The target is a PAS domain S-box protein from Bacteroidota, possibly just one domain of it.

Target sequence: MIDLRESQRVKALLENSPENFEQIIEETSLAICVTNQHGNYSAVNENYLRLYGYERDEMIGASFLIVVPEDDQDRLQDLHDIFMKLKDEIMRNWEVKNKDGHTFTISADAGFSPDIMGQPHKVTFIWPDDESDQRRMRER

Starting minibinder sequence: QALSGDREEARAAIEELREELRYYIEKAKQGDEEAFDEYEYALIEFFRLIKDFDLEEYDEELKEAAQEYSEVYAEFRR

Predicted starting complex, target first:
Amino acid sequence: MIDLRESQRVKALLENSPENFEQIIEETSLAICVTNQHGNYSAVNENYLRLYGYERDEMIGASFLIVVPEDDQDRLQDLHDIFMKLKDEIMRNWEVKNKDGHTFTISADAGFSPDIMGQPHKVTFIWPDDESDQRRMRER
Amino acid sequence: QALSGDREEARAAIEELREELRYYIEKAKQGDEEAFDEYEYALIEFFRLIKDFDLEEYDEELKEAAQEYSEVYAEFRR
Repeated sequence: MIDLRESQRVKALLENSPENFEQIIEETSLAICVTNQHGNYSAVNENYLRLYGYERDEMIGASFLIVVPEDDQDRLQDLHDIFMKLKDEIMRNWEVKNKDGHTFTISADAGFSPDIMGQPHKVTFIWPDDESDQRRMRER
Repeated sequence: QALSGDREEARAAIEELREELRYYIEKAKQGDEEAFDEYEYALIEFFRLIKDFDLEEYDEELKEAAQEYSEVYAEFRR
């Protein structure tokens, strides 16, 4: 279960200093991605890269749907678009997949940022449910 | 493109979605786990009707429906 105190701490830092977002998102145990209005990655932290098994240059500019099982992609794109309209997350666990196709579940929280890179973004905070996925996220 | 008749059909569809949202949220409160997925599908269709037919008068109702879902889901997971 994601630690909402930690996600709220990071949200507050991002609100106060959005120009420092790249450093802010690295200073946490959570996996974090930052997506633009279309759902394309503008930034990810190291925890996110290790969790999903991608290199940074493979993710930046790509759709967040690369970590979503194919049967769920249209639904999750719509939920991203709803978030950008309402600036609020529909709270639930999500099934996701890594680069190798391993599926696992996560808890997520999200925040809206109007001004990361001068543009509106969704900031998604992720904690994998399974301890083995949590350990893999931290190993380097 | 929204013709007057198409927008009226979209409004009628939204009226039916209200009943679906009410039904699924009540099933979810009774512990029906699949009802959360059905509620999300209804929310997505509601959003699509608002967007495709330029029905911004429903924006606050969509927000309230999304907030209610999140509250019930959080209670369920407690």

Every structure here is computed, and every effect on binding is a prediction drawn from those structures, with nothing measured.

The binder's Leu43, in helix 2, only grazes the target's Ile82 and Ile90. Would the Leu43 to Tyr variant be a stronger or a weaker candidate for binding the target? Stronger, the prediction suggests. Tyr43 rests against the target's Leu79, Ile82 and Ile90, so the larger ring probably fills hydrophobic space that leucine leaves open. This variant becomes the running best.

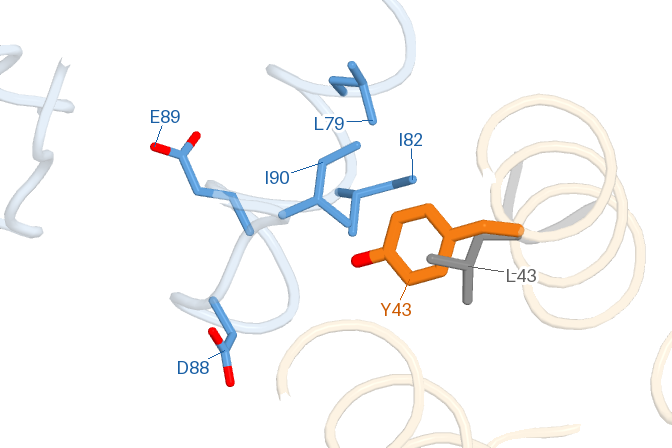
Leu43 to Tyr near the target's Leu79, Ile82 and Ile90, with the old side chain in gray, the new one in orange and target residues in blue. Here and below, any dashes link polar atoms that lie close in one sampled model; the text goes by what most predictions agree on, which may be fewer bonds.

In binder helix 3, Ala66 touches the target's Ile90, while Ala74 makes no lasting contact. How is binding affected by Ala66 to Leu together with Ala74 to Leu? Negatively, in the model. Leu66 meets the target's Asp88, Glu89 and Ile90, and Leu74 reaches its Met91, but binder Tyr43 loses hold of target Leu79. Added bulk against this loop may shift the helices out of place. Both edits are dropped.

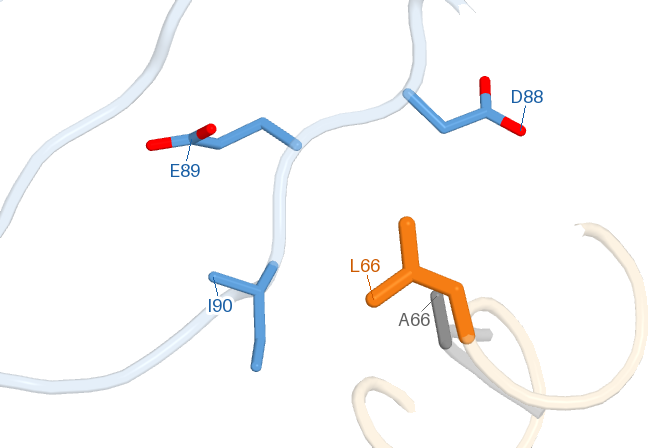
Ala66 to Leu, with the target's Asp88, Glu89 and Ile90.

The next step takes Ala74 to Leu alone, replacing the binder alanine that sits clear of the target. Is this favourable or unfavourable for binding? Neither; the prediction looks neutral. Leu74 again reaches the target's Met91, to no evident benefit, which points to Leu66 as the likelier problem in the previous pair. The running best keeps Ala74.

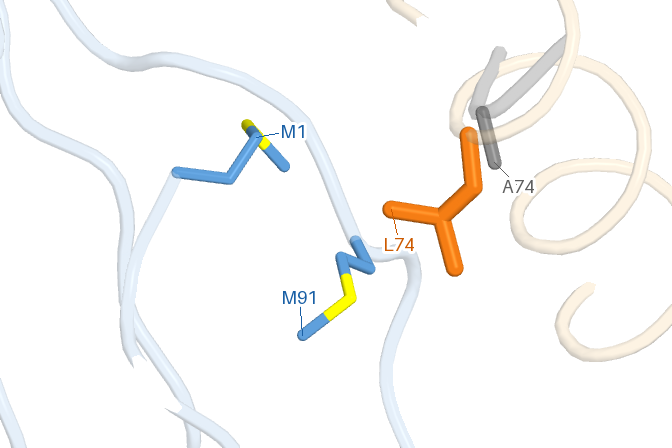
Ala74 to Leu, with the target's Met1 and Met91.

Binder Glu40, in helix 2, forms salt bridges with the target's Arg75 and Arg92 and touches its Ile90. Binder Arg77, in helix 3, just brushes target Asn93. Would you expect Glu40 to Ile with Arg77 to Lys to destabilise the complex? No, it is predicted to be greatly stabilised. Ile40 lies against the target's Arg75, Leu79 and Ile90, and Lys77 against its Met1. New salt bridges also join binder Glu56 to target Lys85 and binder Lys63 to target Asp88. Covering hydrophobic surface plausibly outweighs the lost charge pairs, though this step cannot divide the credit between the edits. Both enter the running best.

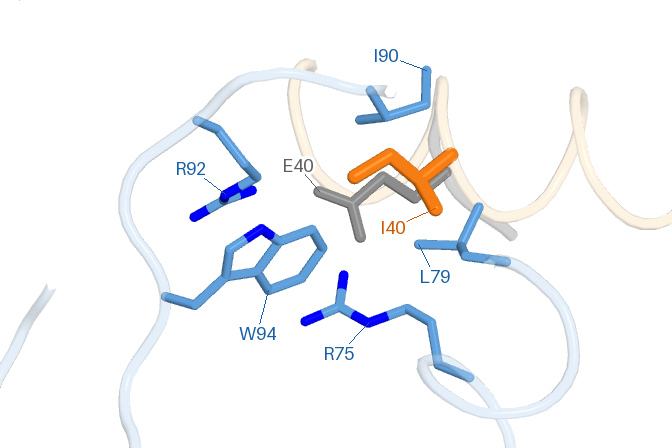
Glu40 to Ile, with the target's Arg75, Leu79, Ile90 and Arg92.

The binder's Arg48, in helix 2, makes a salt bridge with the target's Asp78. Would the Arg48 to Gln variant be a stronger or a weaker candidate? Neither; it is modelled as about equivalent. Gln48 keeps no regular contact with the target, so the bridge seems to add little, as is common for charge pairs exposed to water. The running best retains Arg48.

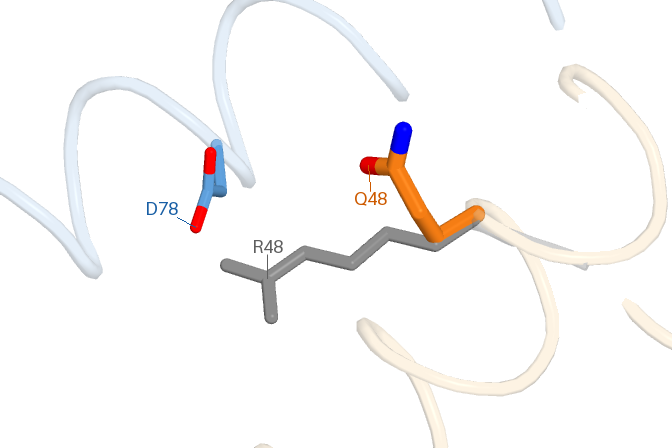
Arg48 to Gln, with the target's Asp78.

Binder Tyr73, in helix 3, lies against the target's Arg92 and Asn93 and hydrogen-bonds to both the backbone and side chain of Asn93. How is binding affected by Tyr73 to Leu? It is predicted to suffer. Leu73 touches only Arg92, and binder Lys63 and Gln67 lose their polar links to the target loop around Asp88. Without the long, polar ring, helix 3 probably sits less securely, even though binder Lys77 picks up a hydrogen bond to Asn93. Tyr73 stays.

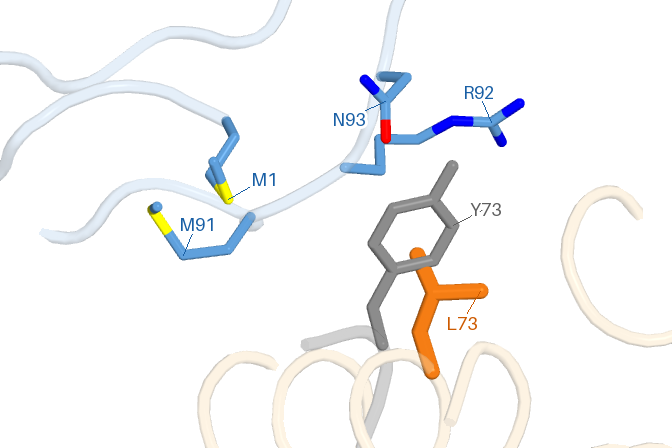
Tyr73 to Leu, with the target's Met91, Arg92 and Asn93.

In binder helix 2, Ile40 contacts the target's Arg75, Leu79 and Ile90, and Tyr41 leans on Arg75. Is Ile40 to Val combined with Tyr41 to Leu favourable or unfavourable? Unfavourable, by the prediction. Val40 reaches only Leu79, Leu41 hardly meets Arg75, and binder Asp37 loses its salt bridge to that arginine. The smaller side chains seem to leave Arg75 unsupported, though either edit could be responsible. Neither is kept.

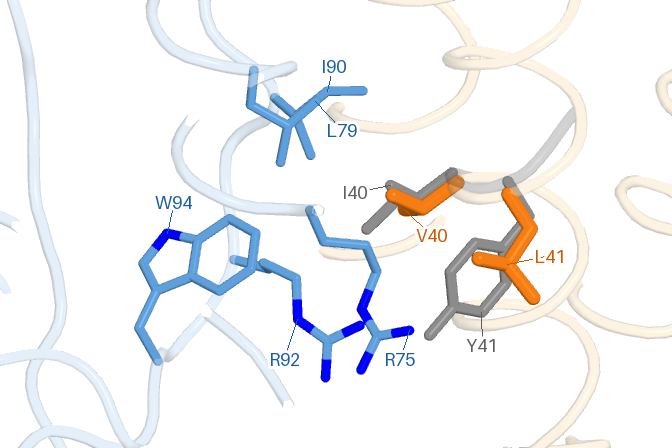
Ile40 to Val and Tyr41 to Leu, with the target's Arg75, Leu79 and Ile90.

Binder Ile40 is thus back in place against the target's Arg75, Leu79 and Ile90. Would you expect Ile40 to Asp to destabilise the complex? Yes, the model has it severely destabilised. Asp40 forms salt bridges with target Arg75 and Arg92, as the original glutamate did, but gives up Leu79 and Ile90. This single edit suggests that hydrophobic packing matters more here than matching the nearby charges. The running best keeps Ile40.

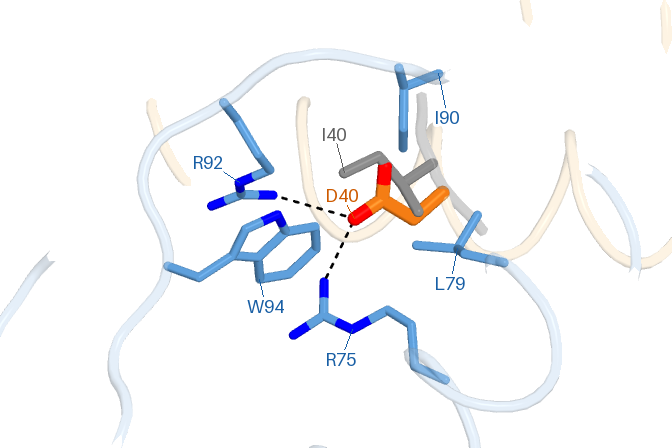
Ile40 to Asp, with the target's Arg75, Leu79, Ile90 and Arg92.

In binder helix 3, Glu56 pairs with the target's Lys85, while Tyr69 rests on its Ile90 and Arg92 and hydrogen-bonds to the latter. Would a variant with Glu56 to Arg and Tyr69 to Phe be a stronger or a weaker candidate? Much weaker, it seems, as the prediction finds no reliable way to dock it. Arg56 would bring a positive charge near Lys85, and Phe69 lacks the hydroxyl for a hydrogen bond. Either could matter, but there are no dependable contacts to tell. Both edits are discarded.

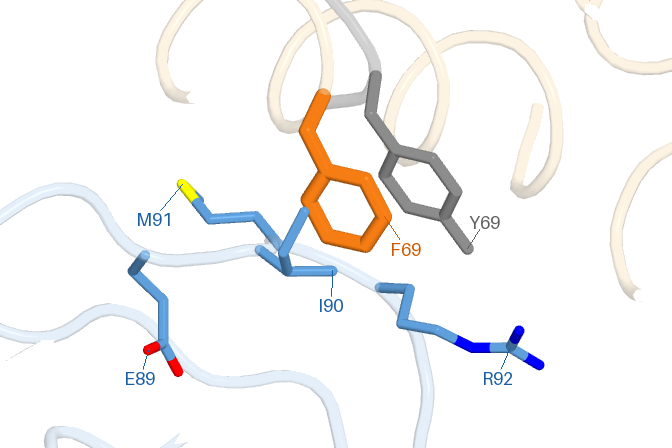
Tyr69 to Phe, with the variant laid onto the earlier design's pose beside the target's Ile90, Met91 and Arg92.

Binder Tyr43 covers the target's Leu79, Ile82 and Ile90, and binder Tyr69 spans its Ile90 and Arg92. How is binding affected by Tyr43 to Glu along with Tyr69 to Glu? Very negatively, according to the model, which again yields no trustworthy arrangement. Swapping both rings for carboxylates would put charge against a hydrophobic patch, a likely cost that cannot be assigned to one position. Both tyrosines remain.

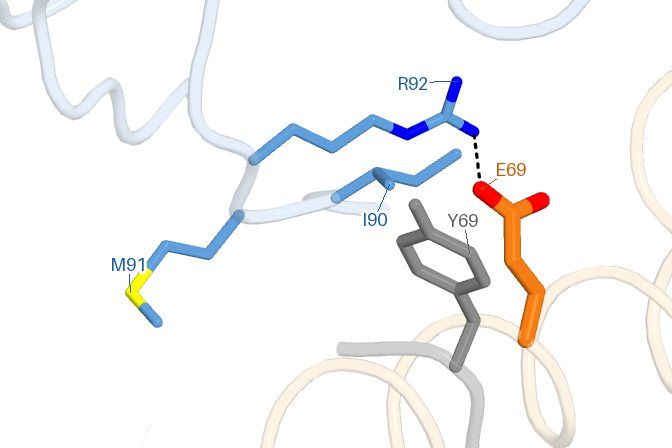
Tyr69 to Glu, with the target's Ile90, Met91 and Arg92.

The binder's Ser70, in helix 3, hydrogen-bonds to the backbone of the target's Glu89 and Met91 and touches Met91. Is Ser70 to Met favourable or unfavourable? Neither; the computed effect is about neutral. Met70 trades those bonds for packing against Ile90 and Met91. In helix 2, binder Glu33 and Phe36 engage target Arg92, while Asp37 and Ile40 let go of target Arg75. The gains and losses apparently cancel, and the running best keeps Ser70.

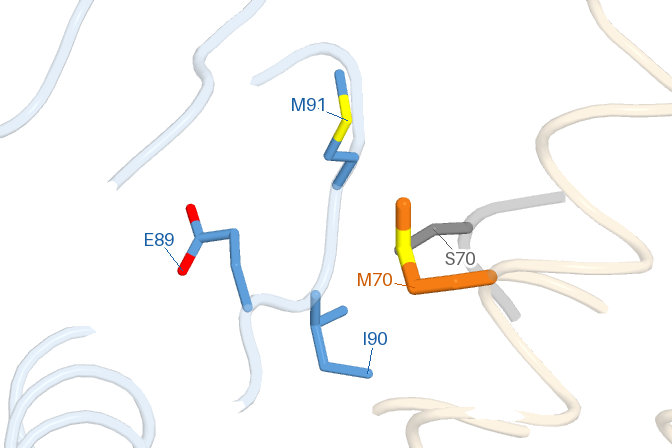
Ser70 to Met, with the target's Glu89, Ile90 and Met91.

Binder Phe36, in helix 2, skims the target's Arg92, and binder Tyr73 lies along Arg92 and Asn93, hydrogen-bonding to the latter. Would you expect Phe36 to Glu with Tyr73 to His to destabilise the complex? Yes, that is the predicted effect. Glu36 stays at the fringe of Arg92 and forms no salt bridge. His73 preserves the hydrogen bonds but no longer packs against Asn93, and binder Tyr69 loses its bond to Arg92. Ring size at position 73 may matter, although Glu36 could share the blame. Neither edit is carried forward.

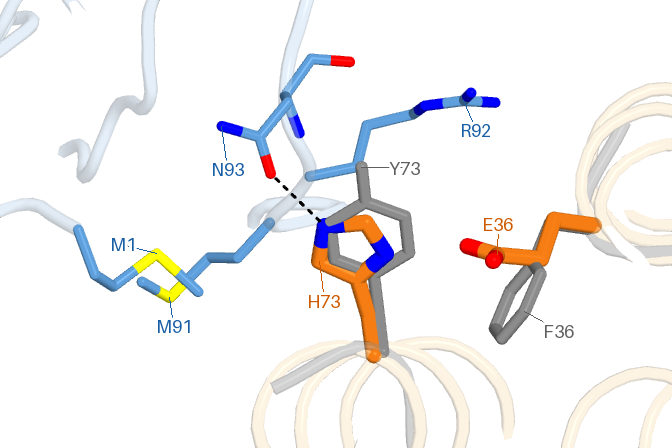
Tyr73 to His and Phe36 to Glu, with the target's Met91, Arg92 and Asn93.

Binder Tyr43 sits on the target's Leu79, Ile82 and Ile90, and binder Leu62, in helix 3, touches its Leu86. Would a variant with Tyr43 to Leu and Leu62 to Phe be a stronger or a weaker candidate? Neither; it is predicted to be roughly equivalent. Leu43 scarcely reaches Ile90, but Phe62 spreads across the target's Ile82, Lys85 and Leu86. Since tyrosine outdid leucine in the first step, the new ring may be compensating by covering Ile82 from another side. The running best is unchanged.

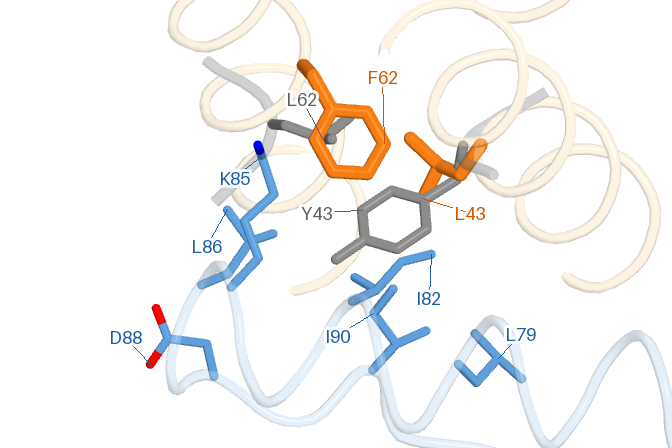
Tyr43 to Leu and Leu62 to Phe, with the target's Leu79, Ile82, Lys85, Leu86 and Ile90.

How is binding affected by Tyr43 to Asn alone, replacing the binder ring that contacts the target's Leu79, Ile82 and Ile90? It is predicted to weaken sharply. The binder settles in a different position, with Asn43 against the target's Ile90 and Met91 and hydrogen-bonded to the Met91 backbone. A short polar side chain probably cannot anchor the original arrangement, and the edit is dropped.

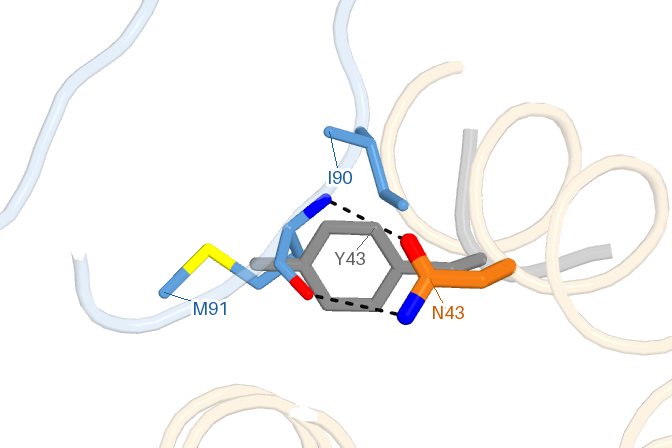
Tyr43 to Asn, with the old binder laid onto the new pose beside the target's Ile90 and Met91.

Another step returns to binder Arg48 and its salt bridge with the target's Asp78. Is Arg48 to Asn favourable or unfavourable? Neither; the model shows little difference. Like glutamine, Asn48 has no lasting hold on the target, which strengthens the inference that this bridge is dispensable. With nothing gained, Arg48 stays.

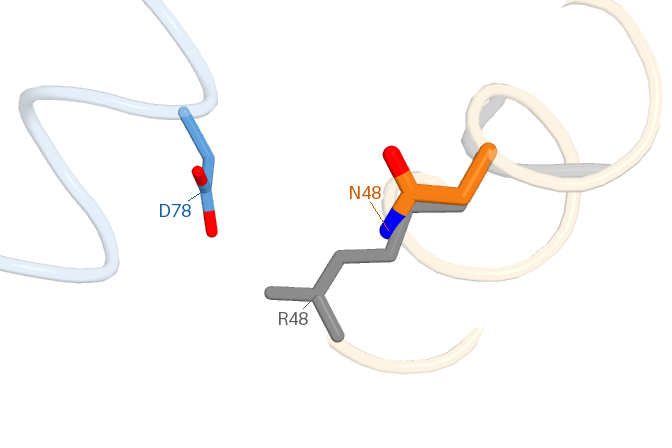
Arg48 to Asn, with the target's Asp78.

Binder Tyr43 lies over the target's Leu79, Ile82 and Ile90, while binder Ser70 bonds to the backbone of its Glu89 and Met91. Would you expect Tyr43 to Ser with Ser70 to Ala to destabilise the complex? Yes, greatly, in the prediction, and no credible docked structure emerges. Losing the ring is the likelier cause, since Asn43 alone did poorly and Met70 was tolerated without those backbone bonds, but Ala70 is not tested separately. Both edits are set aside.

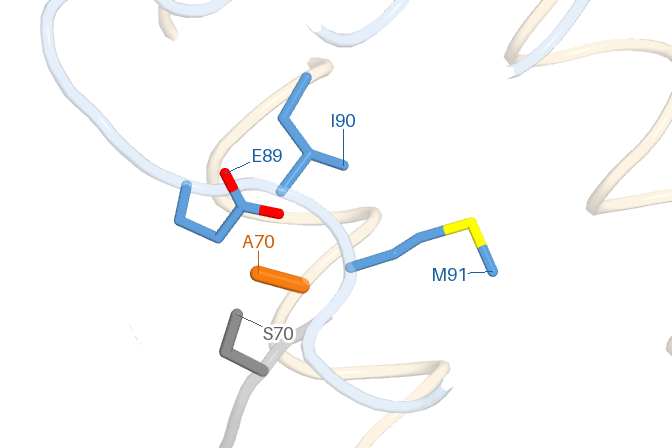
Ser70 to Ala, with the target's Glu89, Ile90 and Met91.

Would the Tyr43 to Thr variant, altering only the binder residue that spans the target's Leu79, Ile82 and Ile90, be a stronger or a weaker candidate? Far weaker, the model indicates. Thr43 makes only glancing contact with Ile82 and Ile90, and the salt bridges from binder Asp37 to target Arg75 and from binder Glu56 to target Lys85 disappear. Threonine keeps a hydroxyl, so what is missing is probably the ring's reach and nonpolar surface. Tyr43 is retained.

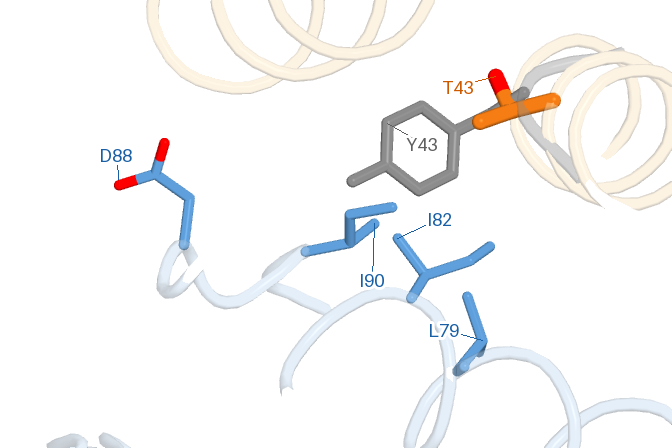
Tyr43 to Thr, with the target's Leu79, Ile82 and Ile90.

In binder helix 2, Phe36 brushes the target's Arg92, and Ile44 nestles against its Arg75, Asp78 and Leu79. How is binding affected by Phe36 to Leu with Ile44 to Glu? Very negatively, by the prediction. Leu36 falls out of contact. Glu44 gains a salt bridge to Arg75 but sits close to the like-charged Asp78, and both it and binder Ile40 lose Leu79. Repulsion and lost packing at position 44 are the likely causes, though the edits are not separated. Neither is kept.

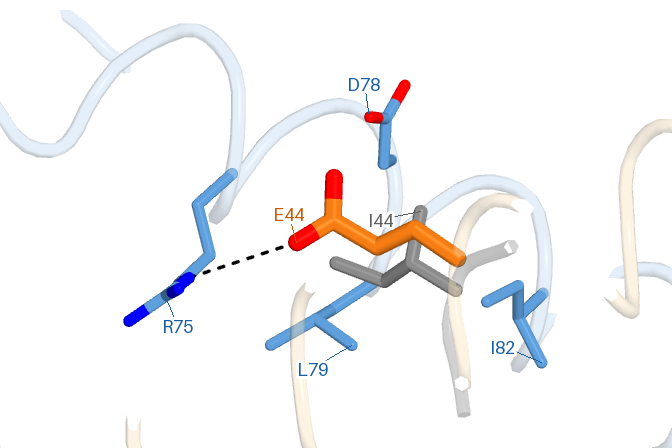
Ile44 to Glu, with the target's Arg75, Asp78 and Leu79.

The best design overall carries Leu43 to Tyr, Glu40 to Ile and Arg77 to Lys. It has a confidently modelled interface and is predicted to bind far better than the starting design.

Final sequence: QALSGDREEARAAIEELREELRYYIEKAKQGDEEAFDEYIYAYIEFFRLIKDFDLEEYDEELKEAAQEYSEVYAEFKR

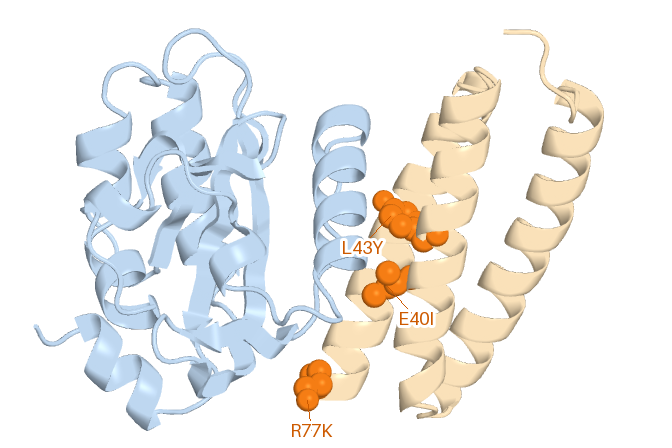
The whole final complex, with the target in pale blue, the binder in pale orange and the side chains that differ from the start as orange spheres.

Above all, the predictions favour hydrophobic cover for the target's Leu79, Ile82 and Ile90. Binder helix 2 supplies it with isoleucines at 40 and 44 and a large ring at 43, while Phe47 extends the cover toward target Leu86. Leucine at 43 keeps pace with tyrosine only in a variant that also has Phe62. Along the target loop from Asp88 to Asn93, the favoured designs keep tyrosines at binder positions 69 and 73, which combine packing with hydrogen bonds, and a small residue at 66, although only position 73 is tested alone.

Around this core, the best design pairs binder Asp37 with target Arg75 and Arg92, Glu56 with target Lys85, and Lys63 with target Asp88. Binder positions 48, 70 and 74 tolerate the replacements tried, without predicted gain. The predictions argue against small polar or charged residues at 43, and against acids at 40 and probably 44, even where they form salt bridges with the target's arginines.